# Substitutions in a nanobody designed against a DUF7674 protein

The target was a DUF7674 domain-containing protein from Paenibacillaceae.

Target sequence: MDYEELINYLLIQFPSLKEEYLENEHMHGLPHCVYETILVPEIEVWCKTKNDNNLVKLSDFLEELLLSDDSKIKEVVNVSVLEPIVLGSKDIIPYLSRHLHEVSQQELDYWQKRYSINDN

Starting nanobody, numbered sequentially along its chain: DVQLVESGGGVVQPGGSLRLSCVASGYTISSAIMGWYRQAPGKEREKVAHITVGGKTYYADSAKGRFTISRDESKNTVYLQMNSLRPEDTAAYYCRALDFEEDRPYWGQGTLVTVSS

All structures and binding effects described here, however plausible, were computed rather than measured.

## I33M and R104Y

In the starting nanobody, the initial template, Ile33 of CDR1 lay against target Thr37, and Arg104 of CDR3 formed a salt bridge with target Glu75. Together, I33M and R104Y were predicted to boost binding greatly, and the mutant became the template. Met33 kept the Thr37 contact, while Tyr104 hydrogen-bonded to Glu75 and rested on target His32 and Val79. Binder Asp103 also reached target Pro31. Tyrosine may have suited this mixed surface by offering both a ring and a hydroxyl, although Met33 could have contributed.

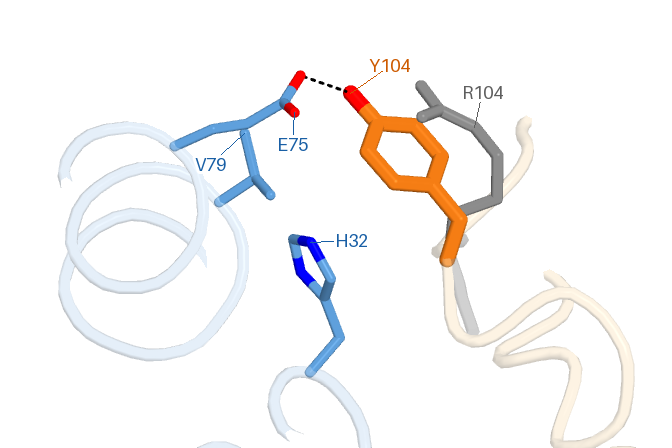
R104Y beside target His32, Glu75 and Val79, with the old side chain gray, the new one orange and target residues blue. Each close-up shows one of several predicted models, with close polar atoms joined by dashes; only those that persist from model to model count as bonds in the text.

## V53Y, D99F, Y104F and P105K

Binder Val53 (CDR2) grazed target His26, and Asp99 (CDR3) grazed target Cys33. Tyr104 bonded to target Glu75, while its neighbor Pro105 touched target Val79. The mutant was predicted to bind far more weakly, and no reliable pose emerged. Phenylalanine lacks the hydroxyl that engaged Glu75, but the added bulk elsewhere could also have been responsible.

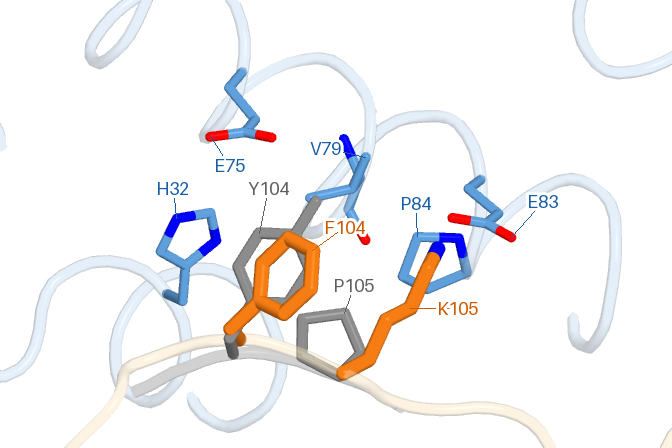
P105K and Y104F laid onto the template's pose, near target His32, Glu75, Val79, Glu83 and Pro84.

## D99E, F100L, D103S and P105V

Within CDR3, Phe100 covered target His26, Met27, Leu30 and Cys33. Asp103 lay against target Leu30, Pro31 and His32 and hydrogen-bonded to the backbone of His32 and Cys33. Asp99 and Pro105 met target Cys33 and Val79, respectively.

These substitutions were predicted to destabilize the complex. The pose shifted: Leu100 reached only Cys33, and Ser103 contacted His32 and Glu75 without the Cys33 bond. Binder Lys47 gained a salt bridge to target Glu36 as Arg96 lost its own, and Arg45 left target Tyr115. The smaller side chains probably anchored the loop less well.

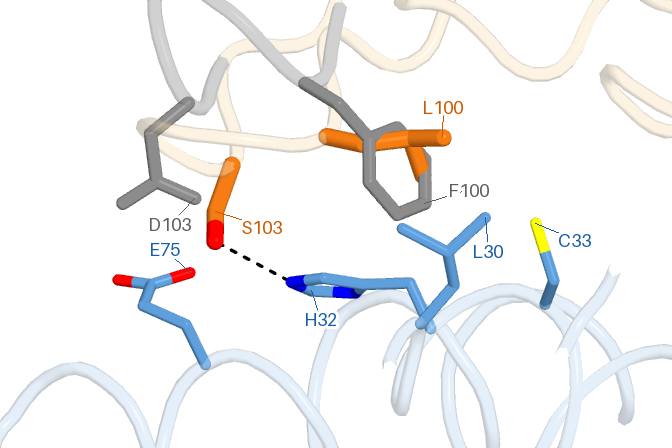
F100L and D103S near target Leu30, His32, Cys33 and Glu75, with the old binder laid onto the new pose.

## L98I, F100M and D103T

Leu98 of CDR3 sat against target Cys33 and Glu36, alongside Phe100 and Asp103 on the target stretch from His26 to Cys33. Replacing them was predicted to be very harmful, leaving no dependable pose. Hydrophobic character survived at positions 98 and 100, so side-chain shape, or the lost carboxylate at 103, may have mattered.

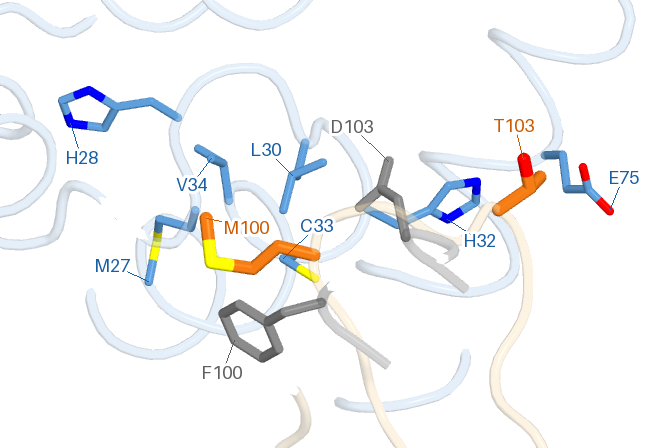
F100M and D103T laid onto the template's pose, near target Met27, Leu30, His32 and Cys33.

## M33I, V53I, E102Y and Y104R

This mutant restored the starting residues in place of Met33, on target Thr37, and Tyr104, on target His32, Glu75 and Val79. It also replaced Val53, at the edge of target His26, and CDR3 Glu102, which had no lasting contact. Binding was predicted to diminish. Ile33 and Arg104 only brushed the target, Ile53 stayed marginal and Tyr102 found no partner. The result was consistent with a preference for Met33, Tyr104 or both.

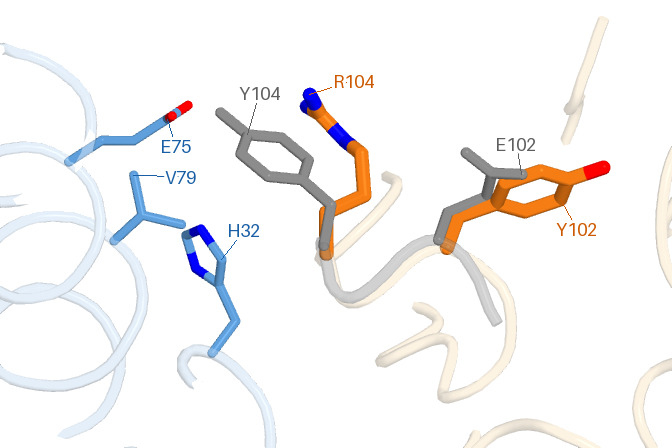
Y104R and E102Y, with target His32, Glu75 and Val79.

## M33I, R96F, L98Y and F100S

Arg96 of CDR3 formed a salt bridge with target Glu36, near the packing supplied by binder Met33, Leu98 and Phe100. Substituting this group was predicted to destabilize the complex severely, and no pose could be assigned with confidence. Losing both a complementary charge and the broad Phe100 contact was a likely cause.

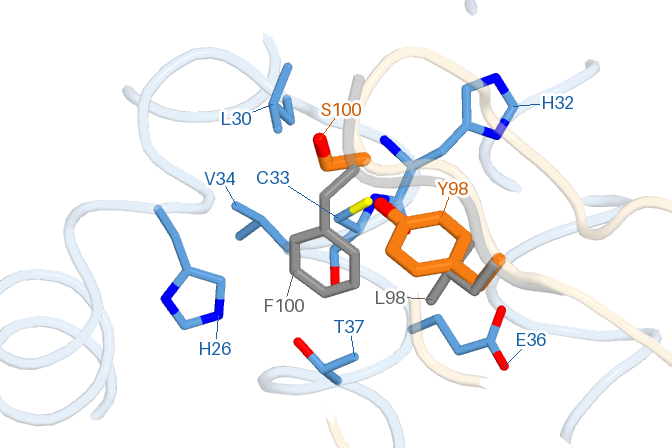
F100S and L98Y laid onto the template's pose, near target His26, Leu30, Cys33, Glu36 and Thr37.

## D99T and D103V

Of these CDR3 aspartates, Asp99 only skimmed target Cys33, whereas Asp103 bonded to the backbone of target His32 and Cys33. The mutant was predicted to bind much more weakly and had no credible pose. A carboxylate can accept hydrogen bonds from exposed backbone amides and a valine side chain cannot, making D103V the likelier cause.

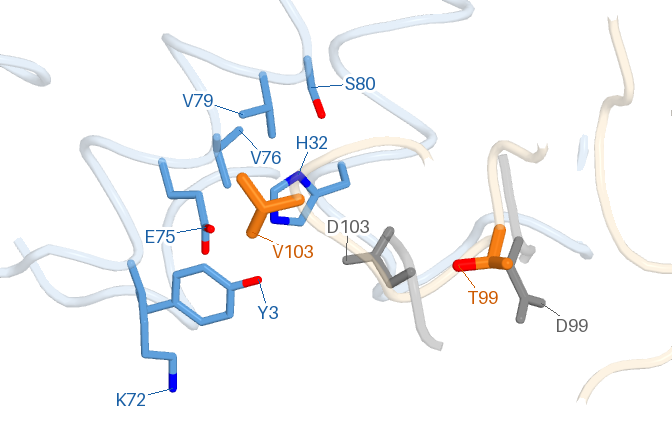
D103V and D99T laid onto the template's pose, near target His32, Glu75, Val76 and Val79.

## T28S and V53I

Binder Thr28 (CDR1) had no persistent target contact, and Val53 touched target His26 only lightly. The pair of substitutions was predicted to be helpful and was carried forward. Ser28 remained free of the target and Ile53 still only grazed His26, so the contacts did not explain the gain.

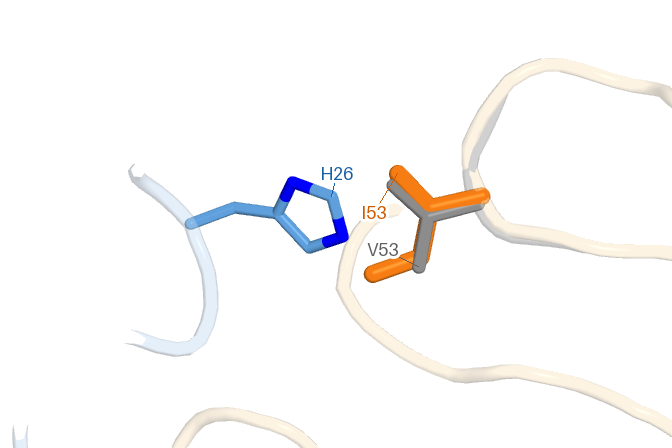
V53I beside target His26.

## L98Q, F100Y and D103Y

Binder Leu98, Phe100 and Asp103 all converged on target Cys33. A steep loss of binding was predicted for this mutant, whose placement was uncertain. Added polarity at 98 and 100 may have disrupted packing, and a bulky tyrosine at 103 probably could not reproduce the backbone hydrogen bonds.

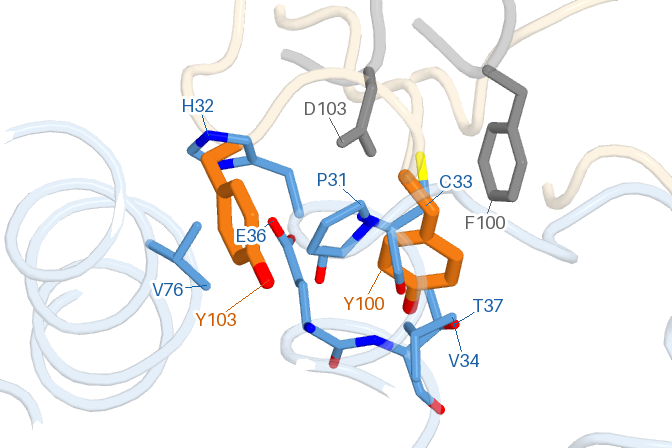
F100Y and D103Y laid onto the template's pose, near target Pro31, His32, Cys33 and Glu36.

## S31L, A32S and D99S

Ser31 and Ala32 of CDR1 made no steady contact, and Asp99 was at the margin of target Cys33. This mutant was predicted to bind more tightly and became the template. Contacts at these positions were unchanged. Removing a negative charge near an acidic target surface may have helped, but that effect was not isolated.

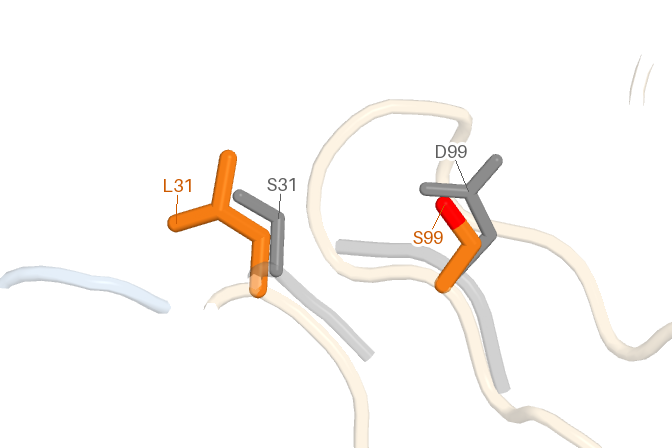
D99S and S31L, with no target residue close enough to be drawn.

## K56R and E102N

Neither Lys56 (CDR2) nor Glu102 (CDR3) engaged the target consistently. Their replacement was predicted to be harmless but brought no benefit, so the template was retained. The new residues likewise lacked partners, which probably explained the tolerance, although binder Tyr104 lost contact with target Val79.

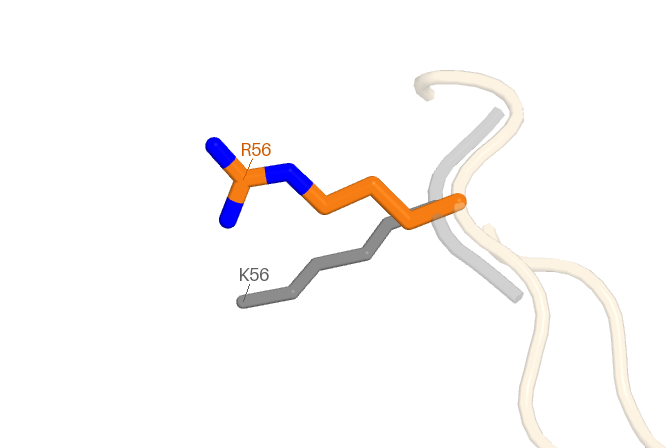
K56R, with no target residue within drawing range.

## S99T, F100Y, D103I and Y104F

Ser99 lightly touched target Cys33, and Phe100 lay across the patch around target Leu30. Asp103 and Tyr104 hydrogen-bonded to the target backbone and Glu75, respectively. The substitutions were predicted to diminish binding sharply, and no trustworthy pose remained. Ile103 and Phe104 could supply neither side-chain interaction, a plausible reason for the loss.

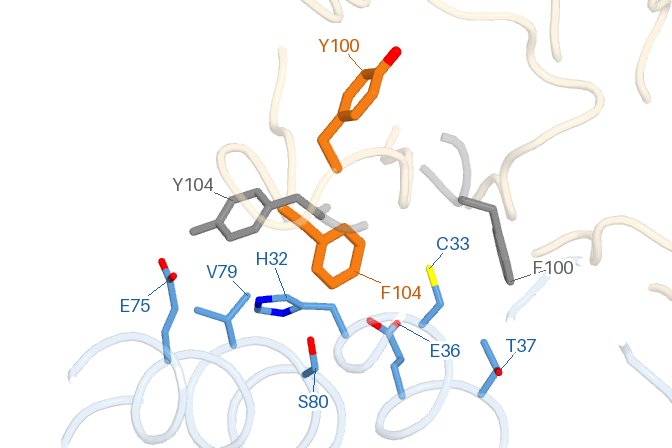
F100Y and Y104F laid onto the template's pose, near target His32, Cys33, Glu75 and Val79.

## G54D and Y58D

Gly54 and Tyr58 of CDR2 had no stable target contacts. Introducing aspartates was predicted to leave binding about the same, and the mutant was not adopted. Neither new residue engaged the target, although framework Gln39 gained a hydrogen bond to the backbone of target Tyr115. Negative charge seemed acceptable outside the interface.

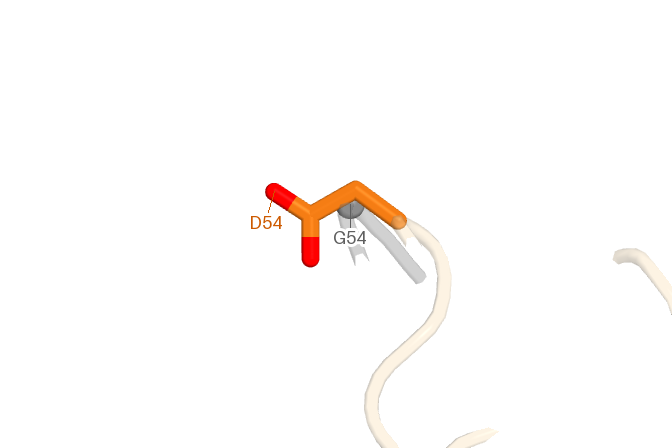
G54D, with no target residue near enough to show.

## L98I and Y104W

Binder Leu98 touched target Cys33 and Glu36, while Tyr104 combined packing on target His32 and Val79 with its bond to Glu75. These conservative substitutions were predicted to be strongly harmful. Both new residues kept the same packing partners, but Trp104 made no hydrogen bond to Glu75. That loss, or a poorer fit of the β-branched Ile98, may have been responsible.

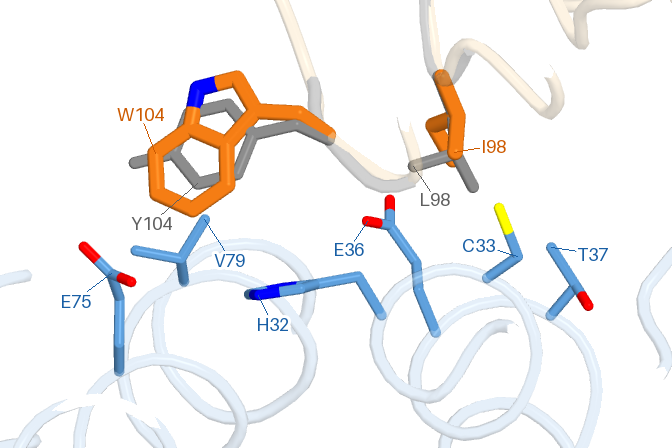
Y104W and L98I among target His32, Cys33, Glu36, Thr37, Glu75 and Val79.

## M33L and Y104H

Binder Met33 rested on target Thr37, and Tyr104 spanned target His32, Glu75 and Val79. Weaker binding was predicted for the mutant. Leu33 scarcely reached Thr37, and His104 kept the Glu75 hydrogen bond but lay against His32 alone. The bond by itself was apparently insufficient when packing was reduced at both positions.

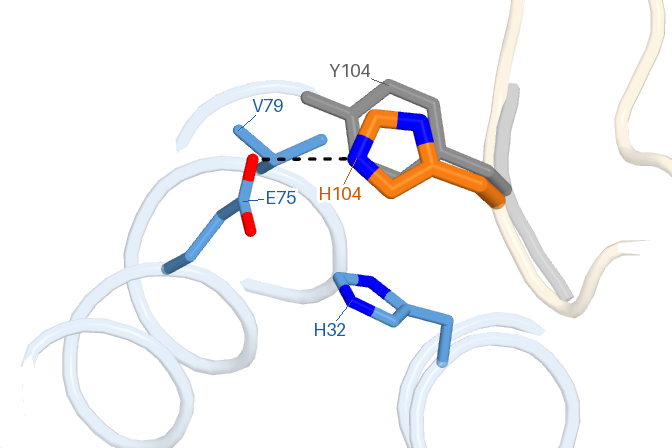
Y104H with target His32, Glu75 and Val79.

## I29V, L31S, E102T and P105R

Ile29 and Leu31 of CDR1 and Glu102 of CDR3 lacked steady contacts, whereas Pro105 touched target Val79. The mutant was predicted to stabilize the complex and became the template. Arg105 retained the Val79 contact and added a salt bridge to target Glu83. Binder Arg96 also paired with Glu83, and framework Trp107 hydrogen-bonded to target Tyr115. As the only new residue contacting the target, Arg105 was the likeliest contributor, though removing the Glu102 charge may also have helped.

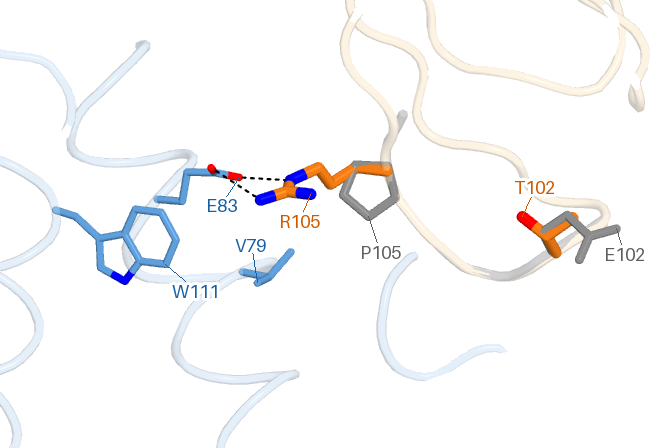
P105R and E102T, with target Val79, Glu83 and Trp111.

## M33I, I53V, S99D and R105P

These substitutions restored starting residues. In the template, Met33 touched target Glu36 and Thr37, Ile53 lay on His26, Ser99 grazed Cys33, and Arg105 engaged Val79 and Glu83. Reversion was predicted to be harmful. Ile33 barely reached Thr37, Val53 left His26, and the salt bridges from binder positions 96 and 105 to Glu83 disappeared. A new hydrogen bond from binder Trp107 to Glu83 apparently did not compensate.

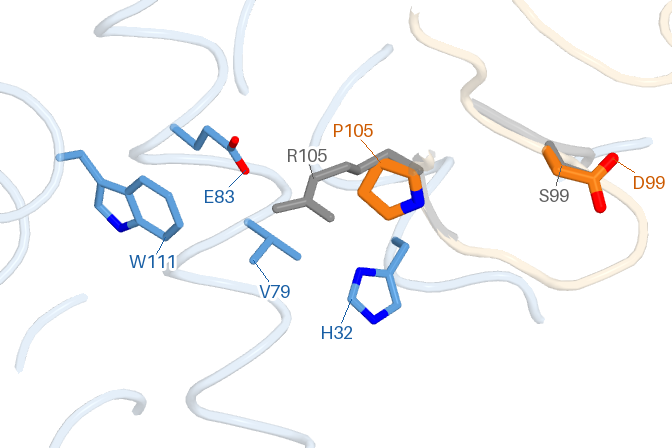
R105P and S99D, with target His32, Val79, Glu83 and Trp111.

## M33E and L98A

Binder Met33 and Leu98 both lay against target Glu36, also reaching Thr37 and Cys33, respectively. The mutant was predicted to bind far more weakly, with no well-defined pose. Glu33 would probably repel Glu36, and Ala98 would leave a gap in the packing.

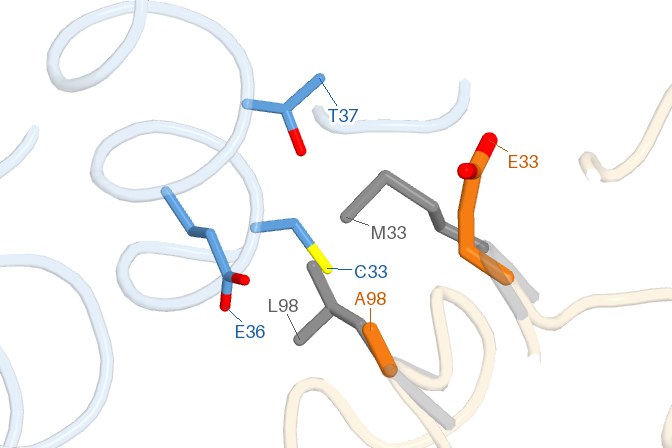
L98A and M33E near target Cys33, Glu36 and Thr37.

## The resulting design and what the predictions favored

The best design carried T28S, I29V, A32S, I33M, V53I, D99S, E102T, R104Y and P105R. It had a confidently modelled interface and was predicted to bind far more tightly than the starting nanobody.

Final sequence: DVQLVESGGGVVQPGGSLRLSCVASGYSVSSSMMGWYRQAPGKEREKVAHITIGGKTYYADSAKGRFTISRDESKNTVYLQMNSLRPEDTAAYYCRALSFETDYRYWGQGTLVTVSS

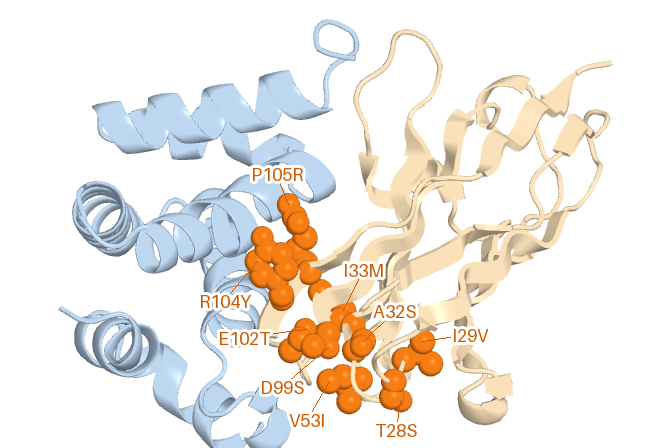
The final complex, with the target pale blue, the binder pale orange and side chains differing from the start as orange spheres.

Because substitutions always came in groups, preferences at single positions remained inferences. The predictions favored a CDR3 with hydrophobic Leu98 against target Cys33 and Glu36, aromatic Phe100 across His26, Met27, Leu30 and Cys33, and the Asp103 carboxylate on the backbone of His32 and Cys33. Position 104 favored tyrosine, which both packed and bonded to target Glu75. Every mutant that replaced Leu98, Phe100, Asp103 or Tyr104 was predicted to bind more weakly.

Positive charges at binder positions 96 and 105 complemented target Glu36 and Glu83, and the long, unbranched Met33 suited target Thr37. Framework Tyr37, Arg45, Lys47 and Trp107 gathered around target Leu87 and were never varied. Outlying binder positions such as 54, 56, 58 and 102 tolerated change. The predictions argued against acidic residues facing the target's glutamates, against smaller side chains in the packed core, and against even conservative replacements that sacrificed the hydrogen bonds at 103 or 104.